# Tuning a nanobody against a mycobacterial STAS domain protein

The starting design is a 120-residue nanobody that lays its three CDR loops and part of its framework against a STAS domain-containing protein from Mycobacteriaceae. Every structure and effect described here is predicted, and none comes from a binding measurement.

Target: MTTPLTVQTRREEDTVVLEAVGEIDASNVSRFAEALDTATSQATDKLVVDLSAVEYLDSAAINVLVPHAESLHIVANPLLLRAFQVSGLAALARIDEAARDGNH

Starting design: EVQLVESGGGLVQAGGSLRLSCAASGFISSFDRATWYRQAPGKEREWVAAIYKNGVIKYADSVKGRFTISRDNSKNTVYLQMNSLKPEDTAVYYCNVFKMGNVYDMHDYWGQGTQVTVSS

Predicted starting complex, target first:
């Protein structure tokens, strides 16, 4: 049984946004990594990585994000914030907490 | 129970070099990240260099080109080669290792530190 994950890339004007929904673990991280590589190559500045609807990730997901960290703006489900802080990703990437009731 | 012991610190003139070692009592290859931090008197602890399990290496801007992090899994040791040292590099240097199963299962471990003093 594969872990459910949806990954889509979209454009909001001049911004490329990679959106993931579900859980990221070793069973599906290669799909996430391929989408991330592609989206990073399409972005002209920073890539927005929308993880607001990601409810779970493991060390494999962190390892995929780290090589790109300086070019990422991550919008994170609050439950992911501590993992990003202690893994060191928060020192490299811009990370904002996802808002529950609207805009920031 | 993981224990980390830093060594290799000391007094050195500006422009000199030092190599720090961090010996681990556990399997260093099993950790997701090994990191060197430093803390100067009166300042907050800051990260310096990190090496991830997958081999990715990151440096703070202030040390890029001068410091090199590496690891030797057979010796359970992480190293920090510090070249072209400046007085601003004076600090206690700490080794940290981090292991994560998932967002609900994360652990890190710290050494007690080794002093580096760079005189002008």
């Amino acid at each position: 049984m594969t872990t459910p994950l949806t990954v889509q890339t979209r454009r909001e004007e001049d911004t490329v946004v990679l959106e993931a929904v579900g859980e990221i673990d070793a069973s599906n991280v290669s799909r996430f990594a391929e989408a991330l590589d592609t989206a990073t190559s399409q972005a002209t500045d920073k890539l927005v990585v929308d993880l607001s609807a990601v409810e779970y990730l493991d060390s494999a997901a962190i390892n995929v994000l780290v090589p790109h960290a300086e070019s990422l703006h991550i919008v994170a489900n609050p439950l992911l914030l501590r993992a990003f802080q202690v893994s060191g990703l928060a020192a490299l990437a811009r990370i904002d907490e996802a808002a529950r009731d609207g805009n920031h | 129970e993981v224990q980390l012991v830093e060594s290799g610190g000391g007094l050195v003139q500006a422009g000199g070099s030092l190599r720090l070692s961090c010996a681990a009592s556990g399997f260093i290859s099993s950790f997701d990240r090994a990191t060197w931090y430093r803390q100067a008197p009166g300042k907050e602890r800051e990260w310096v260099a990190a090496i991830y399990k997958n081999g990715v290496i990151k440096y703070a801007d202030s040390v890029k080109g001068r410091f090199t992090i590496s690891r030797d899994n057979s010796k359970n040791t992480v190293y920090l080669q510090m070249n072209s040292l400046k007085p601003e590099d004076t600090a206690v240097y700490y080794c940290n290792v981090f292991k994560m199963g998932n967002v609900y299962d994360m652990h890190d471990y710290w050494g007690q530190g080794t002093q580096v003093t760079v005189s002008s």

Residues are numbered sequentially along each chain, not by an antibody scheme.

The binder's CDR3 covers target residues Tyr56 to Ser59, Ile62 and the helix running from Arg82 to Ser87. CDR2 lies against the target's Asn63, Val66 and Glu70. Arg33 of CDR1 hydrogen-bonds to the backbone of target Val86 and Ser87, while framework Trp47 rests on target Ala91 and Leu92.

Each mutant is built from, and compared with, the running best, which is initially this design.

## 1. N54Q

Status of N54Q: predicted affinity diminished versus the running best. In CDR2, the longer glutamine keeps the asparagine's hydrogen bond to the backbone of target Asn63 and engages that residue more fully. However, binder Trp47 loses target Ala91 and Leu92, and binder Tyr52 changes its hydrogen-bond partner, which may offset the gain.

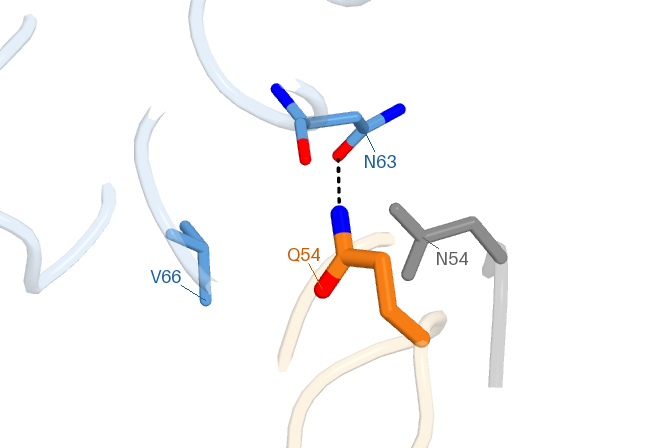
N54Q beside target Asn63 and Val66, with the old side chain gray, the new one orange and target residues blue. Each close-up shows one of several predicted models, with close polar atoms joined by dashes; the discussion ignores those that don't recur across predictions.

## 2. Y52W

Y52W probably leaves the binder holding the target about as tightly. Like tyrosine, tryptophan at this CDR2 position touches target Val66 and hydrogen-bonds to the Ser87 backbone. The larger ring also reaches target Gly88 and Leu92, but binder Trp47 loses Ala91. Tyrosine stays.

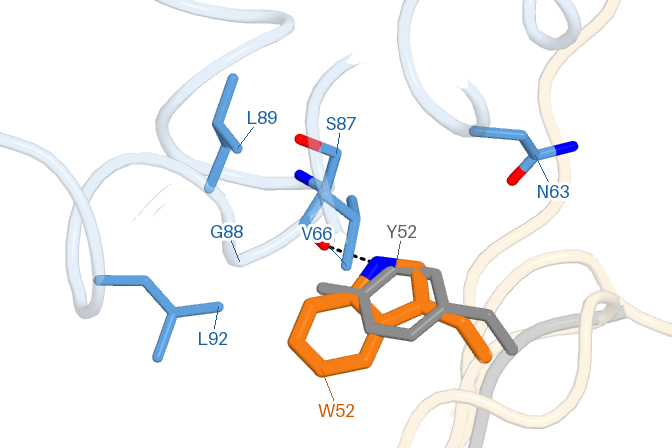
Y52W among target Val66, Ser87, Gly88 and Leu92.

## 3. N54Y + N102M

N54Y + N102M: a far worse binder, by prediction. Binder Asn54 had bonded to target Asn63, and Asn102 in CDR3 had lain against target Tyr56 and Asp58. The mutant cannot be placed reliably, so neither substitution can be singled out.

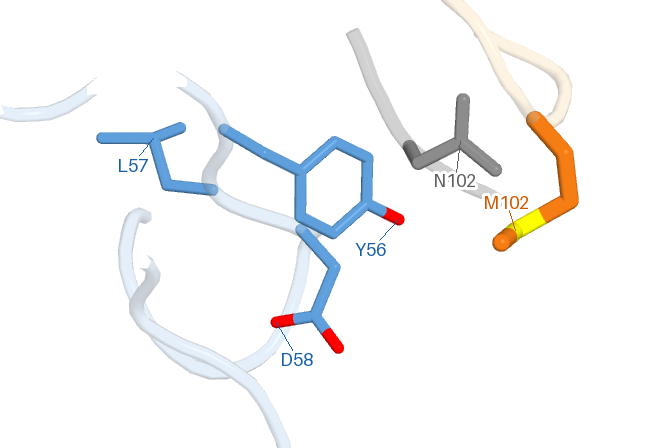
N102M near target Tyr56, Leu57 and Asp58.

## 4. K58Y

Status of K58Y: computed affinity improved over the running best. The CDR2 lysine formed a salt bridge with target Glu70. Tyrosine gives this up, stays against Glu70 and Leu92, and adds a hydrogen bond to the backbone of target Val66. A rigid ring with a polar tip plausibly suits this partly hydrophobic patch better than a flexible charged chain. K58Y is carried forward.

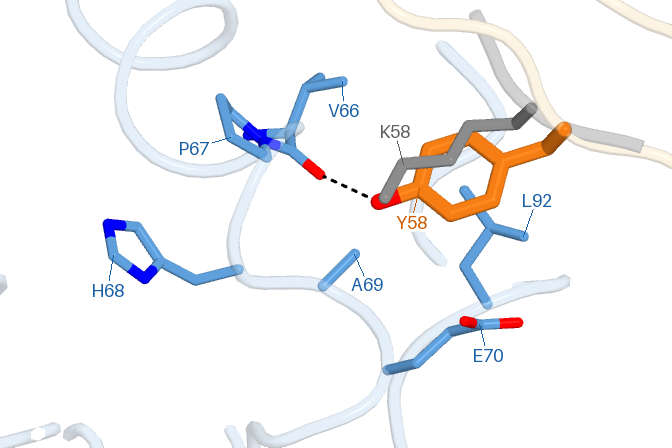
K58Y with target Val66, Glu70 and Leu92.

## 5. M106V

M106V probably leaves the binder gripping the target just as tightly. The CDR3 methionine lay along target Arg82, Ala83 and Val86. Valine keeps the latter two and meets Arg82 through a backbone hydrogen bond, while neighbouring CDR3 contacts rearrange. A smaller hydrophobic residue seems adequate here, but the running best is unchanged.

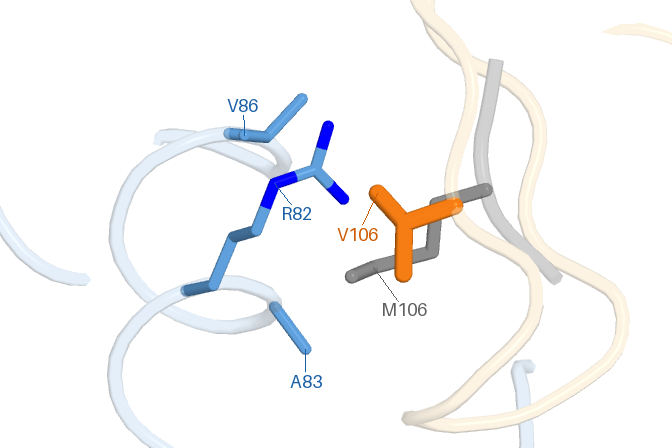
M106V facing target Arg82, Ala83 and Val86.

## 6. D32N + Y52N

D32N + Y52N: a much worse binder in the model. No dependable pose emerges. Asp32 in CDR1 only grazed target Ser59 and Asn63, whereas Tyr52 engaged both Val66 and Ser87. Loss of the ring is the likelier cause, though the substitutions are not tested apart.

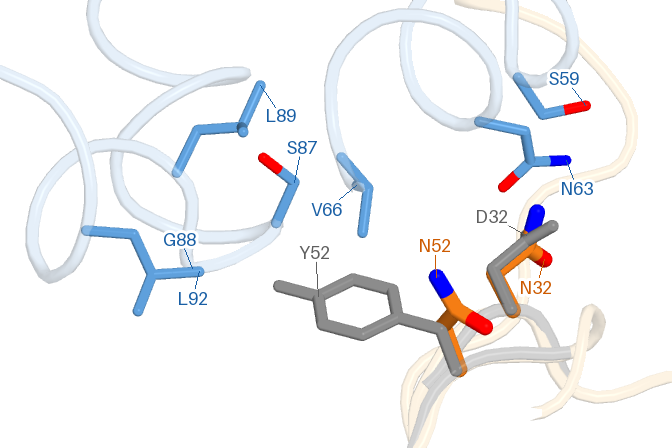
D32N + Y52N laid onto the earlier design's pose, near target Ser59, Asn63, Val66 and Ser87.

## 7. G101K + M106I

Status of G101K + M106I: expected affinity improved over the running best. Isoleucine preserves the methionine's contacts with target Arg82, Ala83 and Val86. Lys101 in CDR3 only brushes target Asp58 and Ser59, and this model lacks the glycine's backbone hydrogen bond to Ser59.

Elsewhere, binder Met100 trades target Ser59 for Ala83, and binder Asp108 reaches Val86. The same shifts accompany M106V, so they do not explain the gain by themselves. Both substitutions are kept, with the credit unassigned.

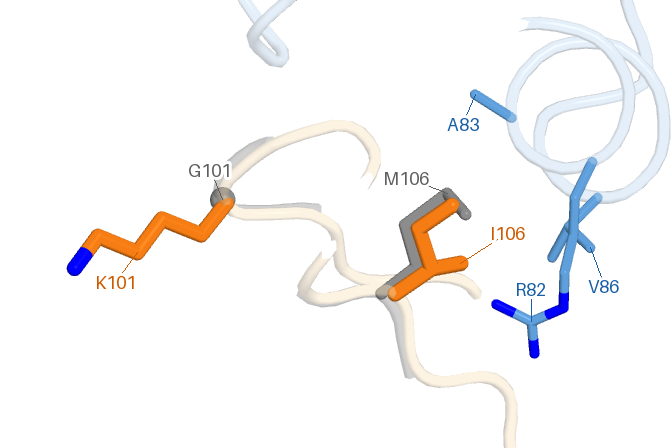
M106I, from G101K + M106I, against target Arg82, Ala83 and Val86.

## 8. Y52V + I106D

Y52V + I106D probably leaves the binder holding the target far less tightly. The model finds no convincing placement. Valine removes the ring that spanned target Val66 and Ser87, while aspartate brings a charge to the nonpolar side chains of target Ala83 and Val86. Either could be costly.

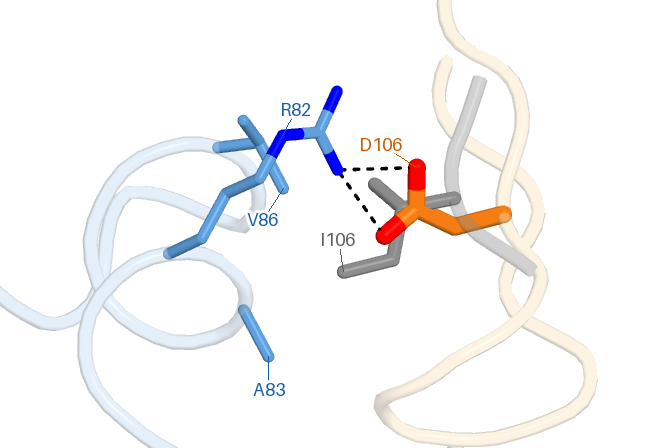
I106D beside target Arg82, Ala83 and Val86.

## 9. N54S + I106V

N54S + I106V: a far worse predicted binder. The short serine loses the hydrogen bond to target Asn63 and finds no lasting partner, and binder Asn102 loses its bond to target Tyr56. Val106 makes the same contacts as in mutant 5, where it is tolerated. Suspicion therefore falls on serine, although the background differs.

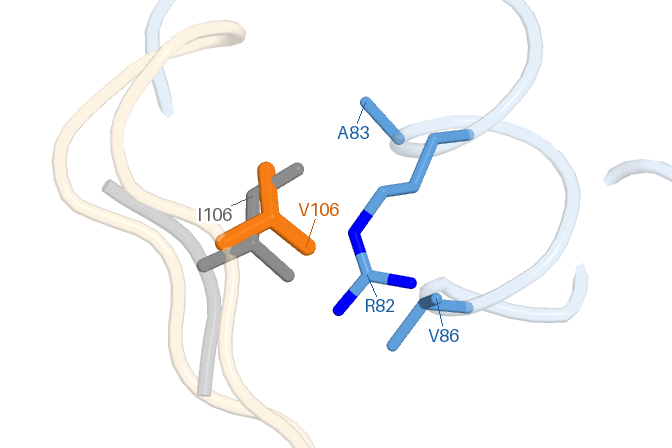
I106V with target Arg82, Ala83 and Val86.

## 10. N54Q

Status of N54Q on this background: predicted affinity retained from the running best. Glutamine keeps the hydrogen bond to the backbone of target Asn63 and leans against that residue. The losses at binder Trp47 seen in mutant 1 do not recur, which may explain the milder result. Asparagine stays.

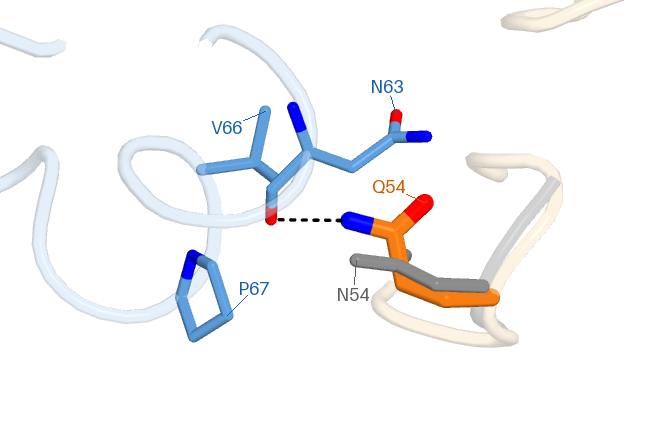
N54Q near target Asn63, Val66 and Pro67.

## 11. K101W

K101W probably leaves the binder attached less tightly. Tryptophan, like lysine, merely skims target Asp58 and Ser59, so its large ring gains little. Binder Asn102 loses its hydrogen bond to target Tyr56, while binder Tyr104 gains one to the Glu55 backbone. Lysine may also better complement the nearby acidic Asp58, though no salt bridge is seen.

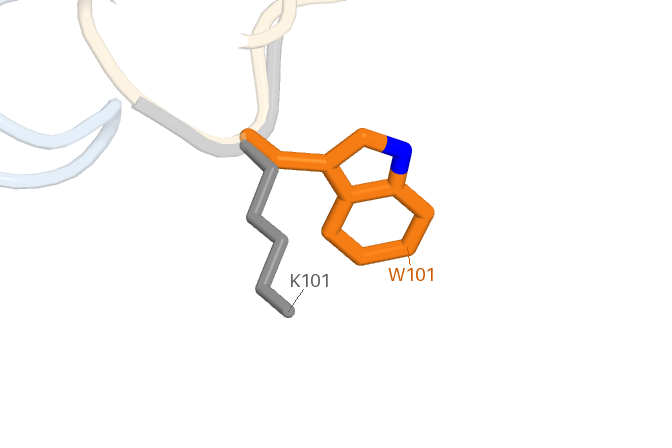
K101W, with no target residue close enough to be drawn.

## 12. A34L + D108E

A34L + D108E: a better binder, as computed. Position 34 in CDR1 has no persistent target contact with either side chain, and glutamate in CDR3 touches target Val86 as aspartate did. Binder Arg33 loses its hydrogen bond to the Ser87 backbone. These contacts do not explain the improvement. Both substitutions enter the running best.

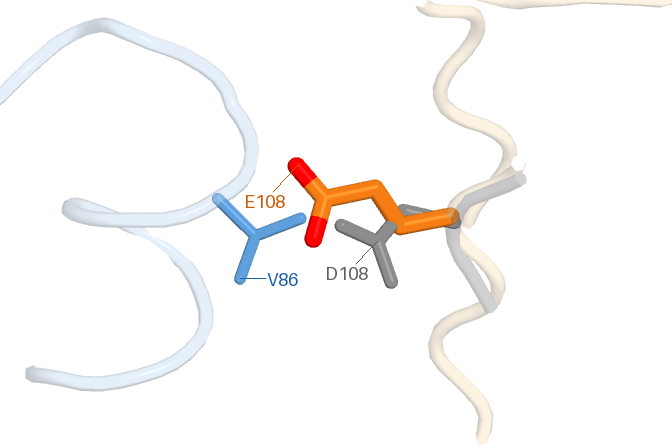
D108E next to target Val86.

## 13. N54Q

Status of N54Q in this setting: modelled affinity retained from the running best. Glutamine now rests against target Asn63 without the hydrogen bond, while binder Arg33 regains its bond to Ser87. The bond from position 54 thus seems dispensable when contact persists. The substitution is not adopted.

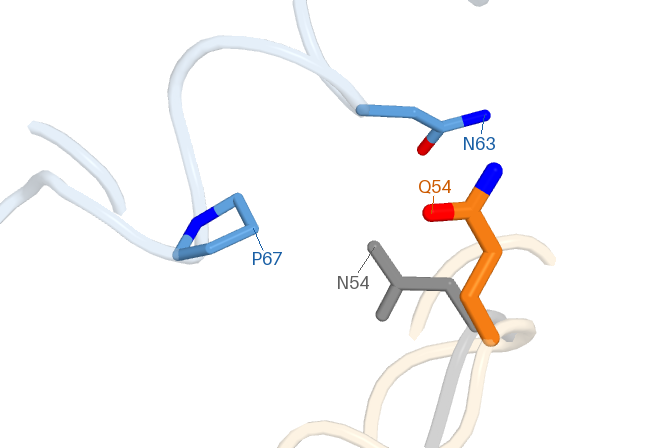
N54Q beside target Asn63 and Pro67.

## 14. Y52Q + V103L

Y52Q + V103L probably leaves the binder holding the target much less tightly. Gln52 abandons target Val66 and Ser87 for Asn63, and binder Val56 also loses Val66. In CDR3, Leu103 moves to target Tyr56 and Leu80, giving up the valine's packing and backbone hydrogen bond with Leu57. Both loops are disturbed, so the blame cannot be divided.

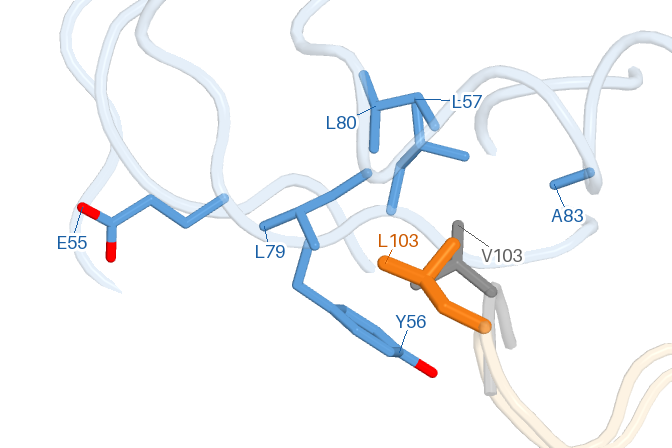
V103L among target Tyr56, Leu57 and Leu80.

## 15. M100L

M100L: a worse binder, by prediction. The CDR3 methionine fits among target Leu57, Asp58, Ile62 and Ala83. Leucine keeps most of these but exchanges Leu57 for Ser59. An unbranched, flexible chain may reach further into this hydrophobic patch.

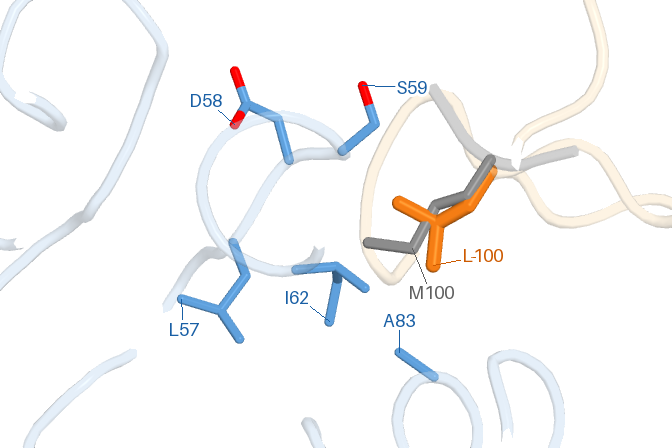
M100L with target Leu57, Ser59, Ile62 and Ala83.

## 16. R33A

Status of R33A: predicted affinity improved over the running best. Alanine surrenders the arginine's hydrogen bond to the backbone of target Val86 and only just reaches Ser87. Contacts appear elsewhere: binder Tyr58 meets target Val66, framework Lys64 forms a salt bridge with target Glu70, and binder Tyr104 bonds to the Glu55 backbone. Removing a bulky, charged side chain may let the nanobody settle more closely. R33A is kept.

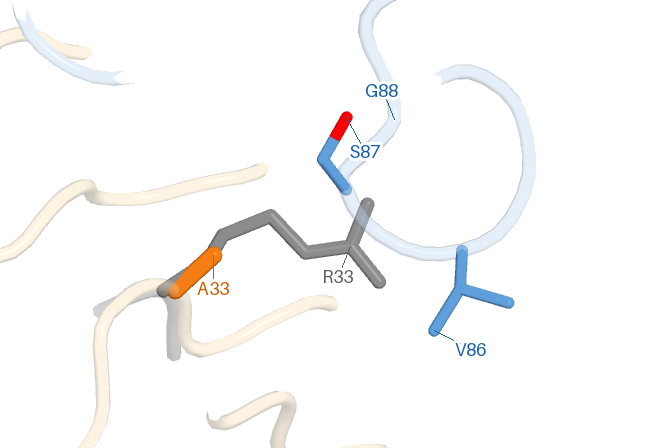
R33A near target Val86, Ser87 and Gly88.

## The resulting design

Mutant 16 is the overall best, carrying R33A + A34L + K58Y + G101K + M106I + D108E. Its interface is modelled with confidence, and it is predicted to bind far better than the starting design.

Final design: EVQLVESGGGLVQAGGSLRLSCAASGFISSFDALTWYRQAPGKEREWVAAIYKNGVIYYADSVKGRFTISRDNSKNTVYLQMNSLKPEDTAVYYCNVFKMKNVYDIHEYWGQGTQVTVSS

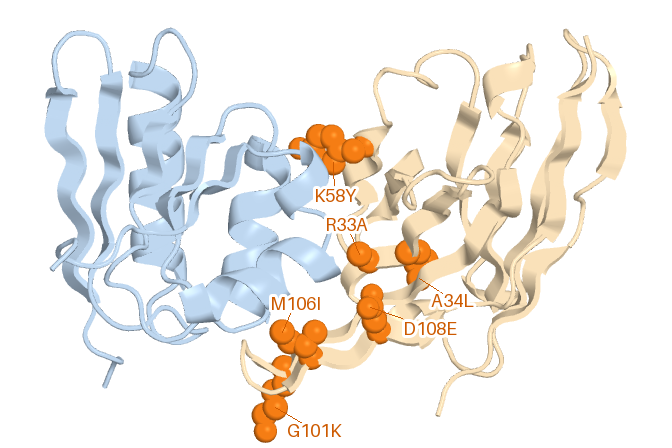
The whole final complex, with the target pale blue, the binder pale orange and side chains that differ from the start as orange spheres.

## What this target wants from a binder

Around target Val66, Ser87 and Leu92, the predictions favor aromatic side chains that can also hydrogen-bond to the backbone: tyrosine or tryptophan at binder position 52 and tyrosine at 58. Binder Trp47, Val56 and Phe98 supply further packing, and alanine is preferred to arginine at 33.

In CDR3, they favor Met100 against target Leu57 and Ile62, Val103 paired with the Leu57 backbone, and Asn102 and Tyr104 beside target Tyr56. Position 106 suits an aliphatic residue facing target Ala83 and Val86. Leu34, Lys101, Ile106 and Glu108 belong to successful pairs, so their individual contributions remain uncertain.

The predictions argue against leucine at 100 and tryptophan at 101, and glutamine at 54 offers no gain. Nonaromatic residues at 52, serine or tyrosine at 54, methionine at 102, leucine at 103 and aspartate at 106 also look best avoided, although the evidence against each comes only from double mutants.